# Fitting a minibinder to the loops of a transcriptional regulator

A protein surface rich in loops poses a chemical problem. Its exposed backbone and polar side chains are already hydrogen-bonded to water, and a binder that covers them has to make up for that loss. On this target, a transcriptional regulator or possibly one domain of it, such groups lie among both charged and hydrophobic side chains.

Target sequence: MKVKMYGSTDSVSSAKAQRWLDNHQLIYQFVDLDKKQLTREEVAELCHLENVYVERLFIVWSTAFKKIQSDFSSNGEEQLLLLCKKHHHLLRRPLIIIDDVLFVGYNERLLEELILQD

The binder is a 68-residue minibinder with three helices.

Starting sequence: SYANLTEEESVSISKRVLELVAGVTSEDYLEIVRRFGALMEEAERNGEDVTAESIEASIRELVEAVQQ

Modelled complex:
């Protein structure tokens, strides 16, 4: 089982996700979003997952979404990389990847459903 | 128009909003976005300024409403 988590150390929901992973004895890579932005390689990994799109990954309000849309003229990977560089504070967190399944935010019920389905 | 928030205030409110919506499903999140957008469009039409506190309060109420 491969687990990777993007989060913030001062985020309550990120801390809850880390505790959930620890309590289930899951070893994970942790990427601290307060210390770095996503690299091109990390963005590419996200783009290869199912159901990855801007509205799922970012806080997209009608006003903020118009500003984000006006920043685009690139392909999907380049578009997402640009968003992560220009609007990193709007990126939802935590992002949890378990065996190529993406969870956005922390929802204990959804995570437990994955474990029970095994 | 979007509220007269400084960049620092905008980043701060974004962090608080991220925590409020962290546990919602993708469908509920999209509904919150839709409803909040409508509120902001109405505020803009009325020439109202919004504050970080009113944004947070509105999002909190919407989260509670969709998770009913």
């Amino acid at each position: 089982m491969k687990v990777k988590m993007y989060g913030s150390t001062d985020s309550v929901s990120s801390a809850k996700a880390q505790r959930w992973l620890d309590n289930h004895q899951l070893i994970y890579q942790f990427v601290d979003l307060d210390k770095k932005q996503l690299t091109r390689e990390e963005v590419a990994e996200l783009c290869h997952l199912e159901n990855v799109y801007v509205e799922r990954l970012f806080i997209v309000w009608s006003t903020a979404f118009k500003k984000i849309q006006s920043d685009f003229s690139s392909n999907g990977e380049e578009q997402l990389l640009l968003l992560c560089k220009k609007h990193h504070h709007l990126l939802r967190r935590p992002l949890i990847i378990i065996d190529d399944v993406l969870f956005v935010g922390y929802n204990e019920r959804l995570l437990e459903e994955l474990i029970l389905q095994d | 128009s979007y509220a007269n928030l400084t960049e620092e205030e905008s980043v701060s409110i974004s962090k608080r909003v991220l925590e409020l919506v962290a546990g919602v499903t993708s469908e509920d999140y999209l509904e919150i976005v839709r409803r909040f957008g409508a509120l902001m469009e109405e505020a803009e039409r009325n020439g109202e300024d919004v504050t970080a506190e009113s944004i947070e309060a509105s999002i909190r109420e919407l989260v509670e409403a969709v998770q009913q």

All structures here are predicted, and each binding outcome is calculated from the modelled interface rather than measured. Every design is made from, and compared with, the best sequence so far, called the template.

## 1. A22F

With A22F, computed binding goes down, and the starting sequence remains the template. Binder Ala22 ends helix 1, where its backbone hydrogen-bonds to the backbone of target Tyr106. The Phe22 variant cannot be placed reliably on the target. A likely reason is that such a close approach of two main chains leaves little room for a ring.

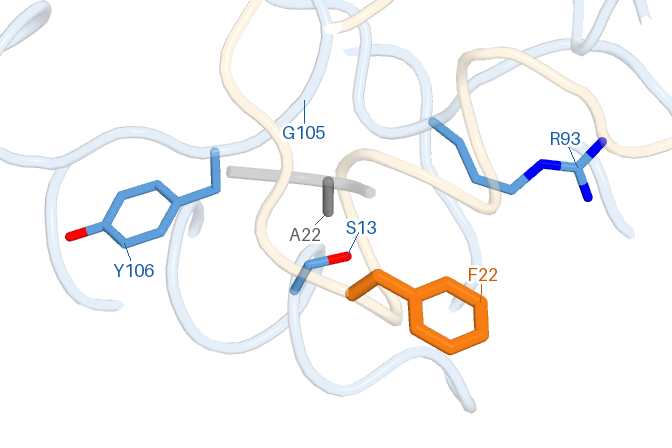
A22F laid onto the template's pose, with the old side chain gray, the new one orange and target Ser13, Arg93, Gly105 and Tyr106 blue. Each close-up shows one of several predicted models, with close polar atoms joined by dashes; the text follows the consensus of the predictions, so the two can differ.

## 2. V21L

V21L sends computed binding down and is dropped. Binder Val21, on helix 1, only grazes target Arg92, yet with leucine the prediction settles on no dependable complex. The longer side chain may fit poorly, but so slight a contact does not explain the result.

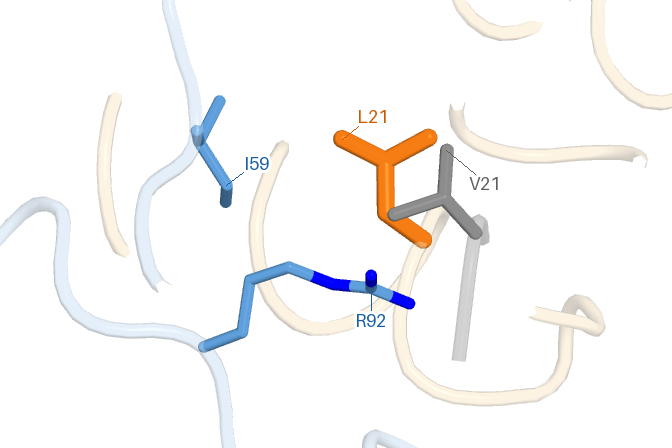
V21L beside target Ile59 and Arg92.

## 3. Y2F and S26A

Together, Y2F and S26A leave computed binding about the same, and neither is kept. In the binder's N-terminal loop, Tyr2 rests against target Thr63, whereas Phe2 lies against target Trp61. On helix 2, Ala26 loses the faint contact that Ser26 has with target Arg56. Binder Lys15 also gains a salt bridge to target Asp10, but these changes bring no net advantage.

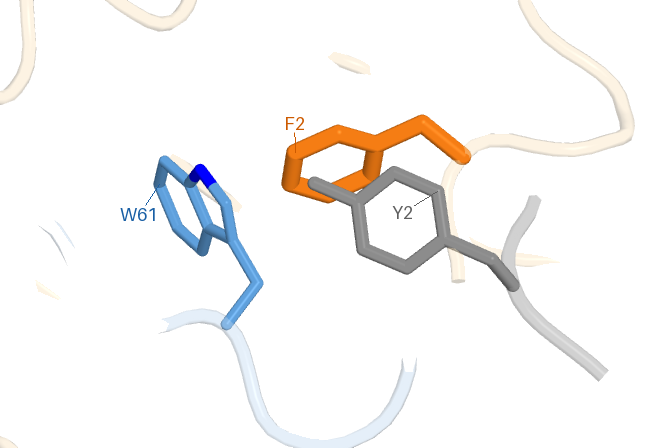
Y2F near target Trp61, with the old binder laid onto the new pose.

## 4. Y2H

Computed binding holds roughly level with Y2H, so the template stays. Binder His2 gives up the tyrosine's contact with target Thr63 and finds no lasting partner, while the bridge from binder Lys15 to target Asp10 appears again. The tyrosine's packing seems dispensable.

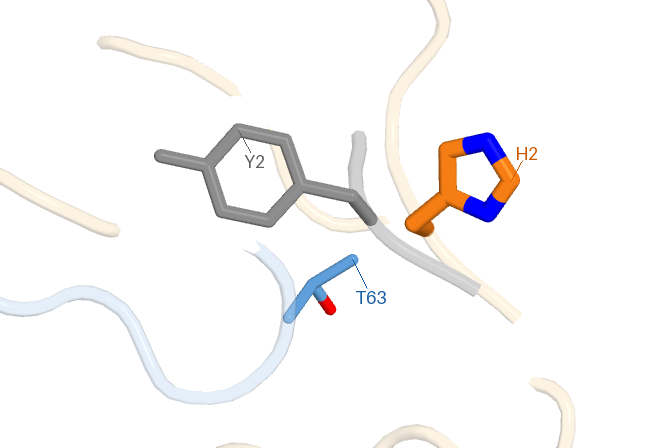
Y2H beside target Thr63.

## 5. A22Q and Y29F

When A22Q is combined with Y29F, computed binding goes down, and both are discarded. In the template, Ala22 pairs its backbone with target Tyr106, while Tyr29 on helix 2 lies against target Arg92 and hydrogen-bonds to the backbone of target Phe58. The variant has no trustworthy placement. Phenylalanine lacks the hydroxyl for the Phe58 bond, and glutamine may crowd position 22, so either mutation or both could be responsible.

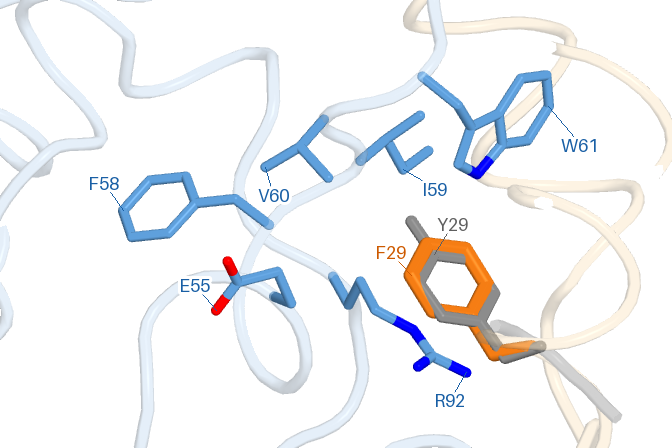
Y29F among target Glu55, Phe58, Ile59, Val60, Trp61 and Arg92.

## 6. A22S

A22S takes computed binding up, and this design becomes the template. Binder Ser22 keeps the main-chain pairing with target Tyr106 and adds hydrogen bonds to target Ser13 and the Tyr106 backbone. Serine is alanine plus a hydroxyl, so it probably satisfies these polar groups without pushing the chains apart.

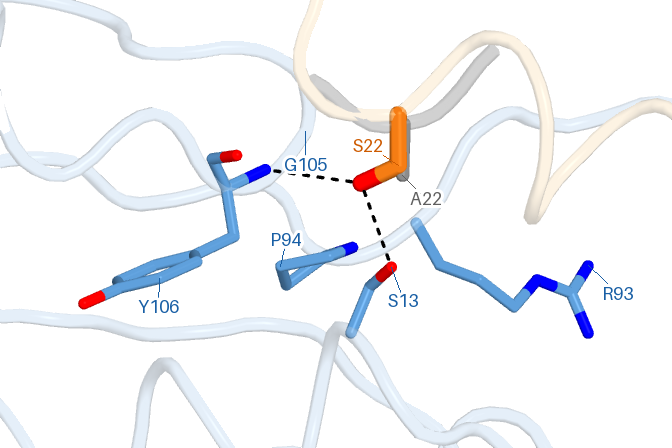
A22S with target Ser13, Arg93, Pro94, Gly105 and Tyr106.

## 7. S26D and I32M

Computed binding goes up with S26D and I32M, and both helix 2 mutations are carried forward. In the current template, binder Ser26 hydrogen-bonds to target Arg56. Asp26 instead nestles against that arginine and forms a salt bridge. Binder Ile32 brushes target Trp61, and Met32 has no persistent target contact. The new charge pair is the more plausible cause, although neither mutation is tested alone.

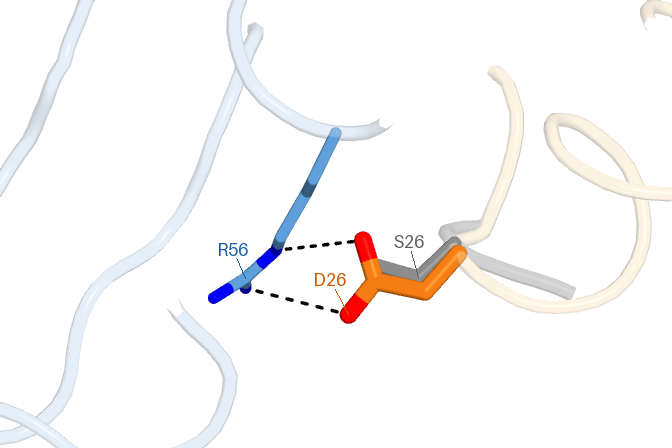
S26D beside target Arg56.

## 8. E19R

E19R drives computed binding sharply down and is not kept. Binder Glu19, on helix 1, sits against target Ser11 and hydrogen-bonds to the side chains of target Ser11 and Ser13 and to the Ser13 backbone. With arginine, no convincing complex emerges. A carboxylate accepts hydrogen bonds from hydroxyls and backbone NH groups, a role that a longer, positively charged donor presumably cannot fill.

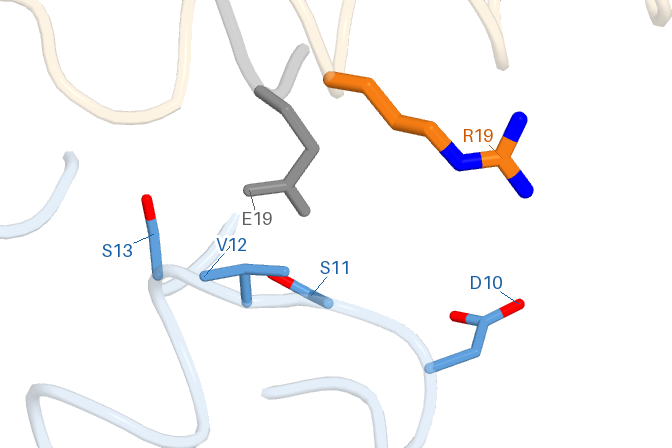
E19R with target Asp10, Ser11, Val12 and Ser13.

## 9. E19D

With E19D, computed binding goes far down, so the template retains Glu19. Binder Asp19 still hydrogen-bonds to target Ser11 and Ser13 and to the Ser13 backbone, and even adds a bond to the backbone of target Val12. It loses the packing against Ser11, which hardly explains so large a fall. Perhaps the shorter side chain reaches these partners only by straining the fit elsewhere.

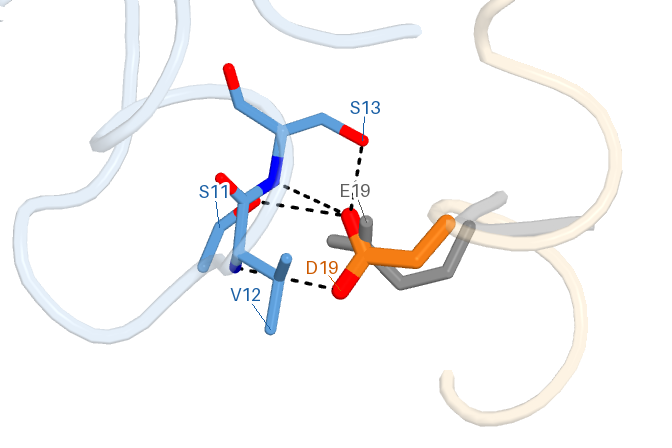
E19D with target Ser11, Val12 and Ser13.

## 10. S10T

S10T makes little difference to computed binding and is left out. Binder Ser10, on helix 1, has only a glancing contact with target His89 in this template, and Thr10 makes no consistent contact. The extra methyl group apparently finds nothing useful to cover.

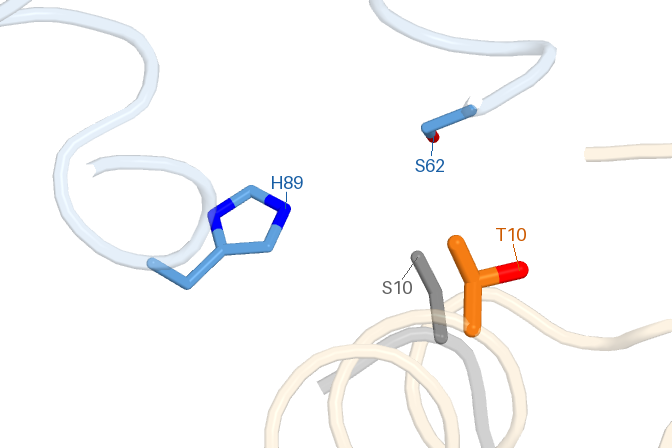
S10T near target Ser62 and His89.

## 11. Y2F

On its own, Y2F leaves computed binding essentially unchanged, and the template keeps tyrosine. Binder Tyr2 here lies along target Trp61, Ser62 and Thr63, while Phe2 touches only Thr63. Contacts at this position vary from model to model with little consequence, which suggests a loosely held terminus.

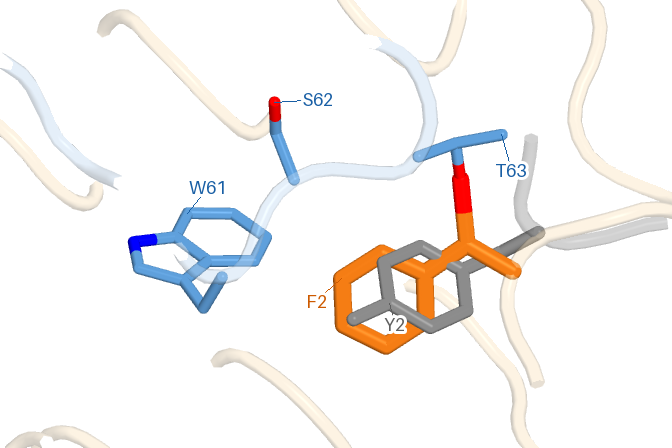
Y2F alongside target Trp61, Ser62 and Thr63.

## 12. S22T

S22T moves computed binding up and joins the template. Binder Thr22 preserves the serine's hydrogen bonds to target Ser13 and Tyr106 and now also packs against Ser13. Elsewhere, binder Leu5 meets target Trp61 and binder Phe36 meets target Val60, while binder Glu19 loses its packing against target Ser11. Threonine's methyl group probably fills a small space while leaving the hydroxyl in place, so the position seems to accept a little bulk, though not a ring.

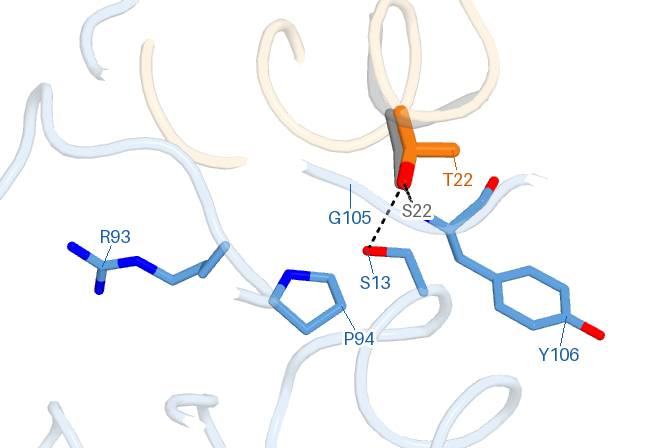
S22T with target Ser13, Arg93, Pro94, Gly105 and Tyr106.

## 13. V11T and D26Q

The pair V11T and D26Q brings computed binding steeply down, and neither is retained. On binder helix 1, Val11 presses against target His89, which the more polar Thr11 scarcely reaches. Binder Gln26 stays against target Arg56 and hydrogen-bonds to target Tyr53 and Arg92, but lacks the charge for a salt bridge.

Also lost are the hydrogen bonds from binder Ser10 to target His89 and from binder Thr22 to target Ser13, and the contact of binder Leu30 with target Tyr53. Both the missing charge and the looser packing may matter, but their effects cannot be separated.

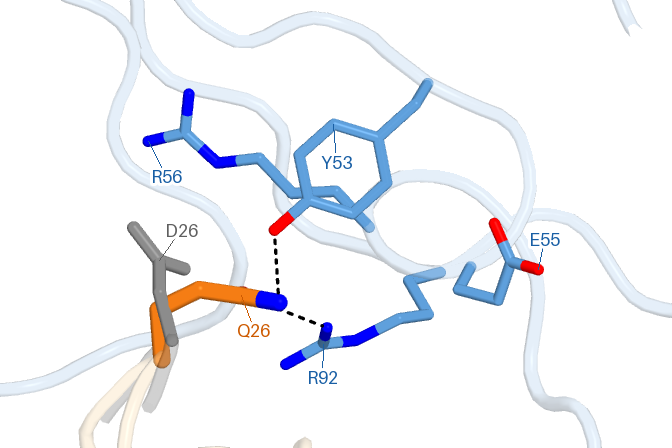
D26Q among target Tyr53, Glu55, Arg56 and Arg92.

## 14. S14L

Computed binding goes down by a wide margin with S14L, leaving the template as it is. Binder Ser14, on helix 1, touches target His89, and Leu14 extends to target Ile59 and Leu90 as well. Target Trp61 gains a contact with binder Val17 but loses one with binder Leu5, and His89 loses its contacts with binder Ser10 and Val11. The larger side chain seems to make its own contacts at its neighbours' expense.

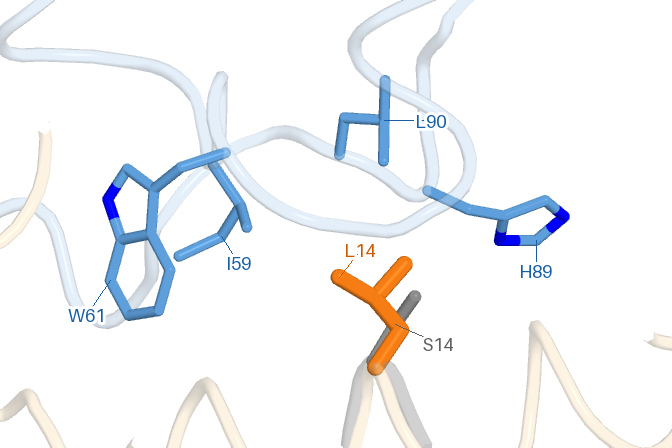
S14L with target Ile59, Trp61, His89 and Leu90.

## 15. Y29D

Y29D pulls computed binding far down and is set aside. The modelled complex becomes too uncertain to assign new contacts. Aspartate has no ring to replace that of binder Tyr29 against target Arg92, and is probably too short to reach the backbone of target Phe58. A nearby arginine is evidently not enough to make a position suit an acid.

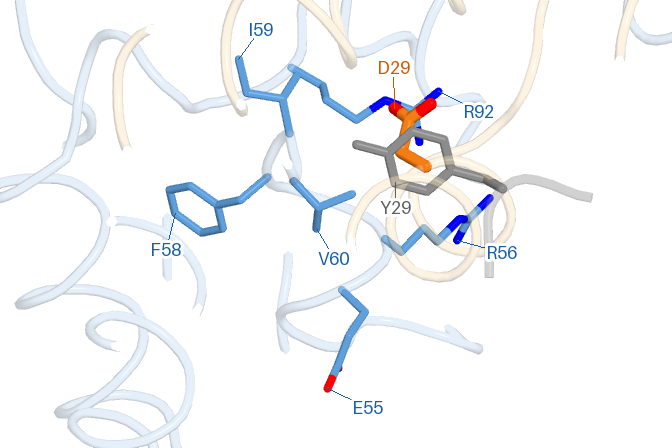
Y29D laid onto the template's pose, with target Glu55, Arg56, Phe58, Ile59, Val60 and Arg92.

## 16. K15Y

After K15Y, computed binding is down substantially, and the template keeps lysine. Binder Lys15, on helix 1, forms a salt bridge with target Asp10. Tyr15 instead lies against target Ile59 and Arg93 and hydrogen-bonds to the backbone of target His89.

The whole binder shifts: its Ser10 switches from target His89 to the backbone of target Ala64, and its Ser14 and Val17 meet target Ile59 and Trp61, respectively. Binder Leu5 leaves Trp61, and binder Val11 leaves His89. The new contacts apparently do not repay the lost charge pair and the displacement.

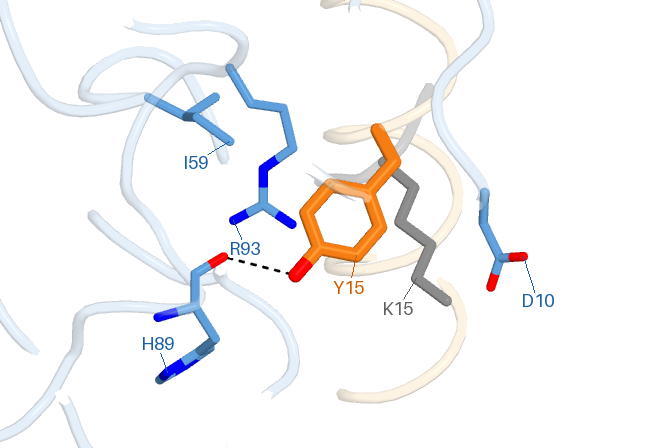
K15Y with target Asp10, Ile59, His89 and Arg93.

## 17. L18N

With L18N, computed binding goes up, and the mutation is kept. Binder Leu18, on helix 1, packs against target Ile59, Arg92 and Arg93. Asn18 gives up Arg92, retains the other contacts and adds a hydrogen bond to the Arg93 backbone. Asparagine has a similar outline to leucine, so it probably occupies much the same space while satisfying a backbone group that a hydrocarbon cannot.

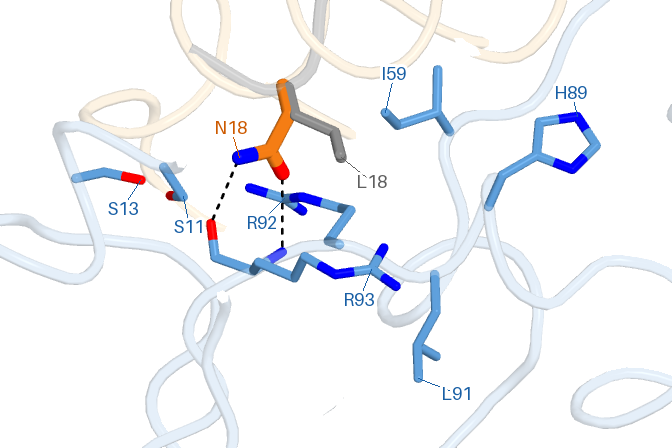
L18N among target Ser11, Ser13, Ile59, His89, Leu91, Arg92 and Arg93.

## The final design

Design 17 is the best overall, differing from the start by L18N, A22T, S26D and I32M. Its computed binding is far above that of the starting sequence, and its interface is predicted with confidence.

Final sequence: SYANLTEEESVSISKRVNELVTGVTDEDYLEMVRRFGALMEEAERNGEDVTAESIEASIRELVEAVQQ

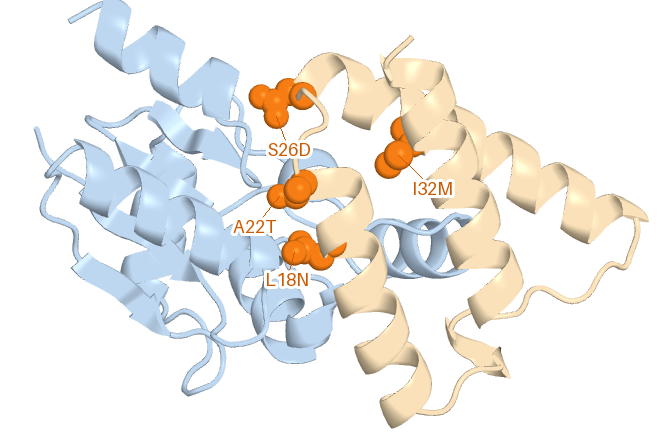
The final complex, with the target pale blue, the binder pale orange and the side chains that differ from the start as orange spheres.

## What this target asks of a binder

The predictions favor closely fitted polar side chains that reach the target's backbone. On binder helix 1, these are Asn18 for target Arg93, Glu19 for target Ser11 to Ser13, and a small hydroxyl-bearing residue at position 22, preferably threonine, for target Ser13 and Tyr106. On helix 2, Tyr29 offers a hydroxyl to the backbone of target Phe58 and a ring to target Arg92.

Complementary charges also appear favored, with binder Lys15 facing target Asp10 and binder Asp26 facing target Arg56, although the evidence for Asp26 comes only from paired mutations. In the final model, binder Val17, Val33, Phe36, Ile55 and Ile59 cover the target's hydrophobic stretch of Ile59, Val60 and Trp61, but no design tests these positions. The substitutions tried at binder positions 2 and 10 matter little.

The predictions disfavor leucine at binder positions 14 and 21, an aromatic ring at 15 or 22, a shorter or oppositely charged side chain at 19, and aspartate at 29. Across this site, they prefer a side chain that adds a well-matched interaction while leaving the surrounding fit largely intact.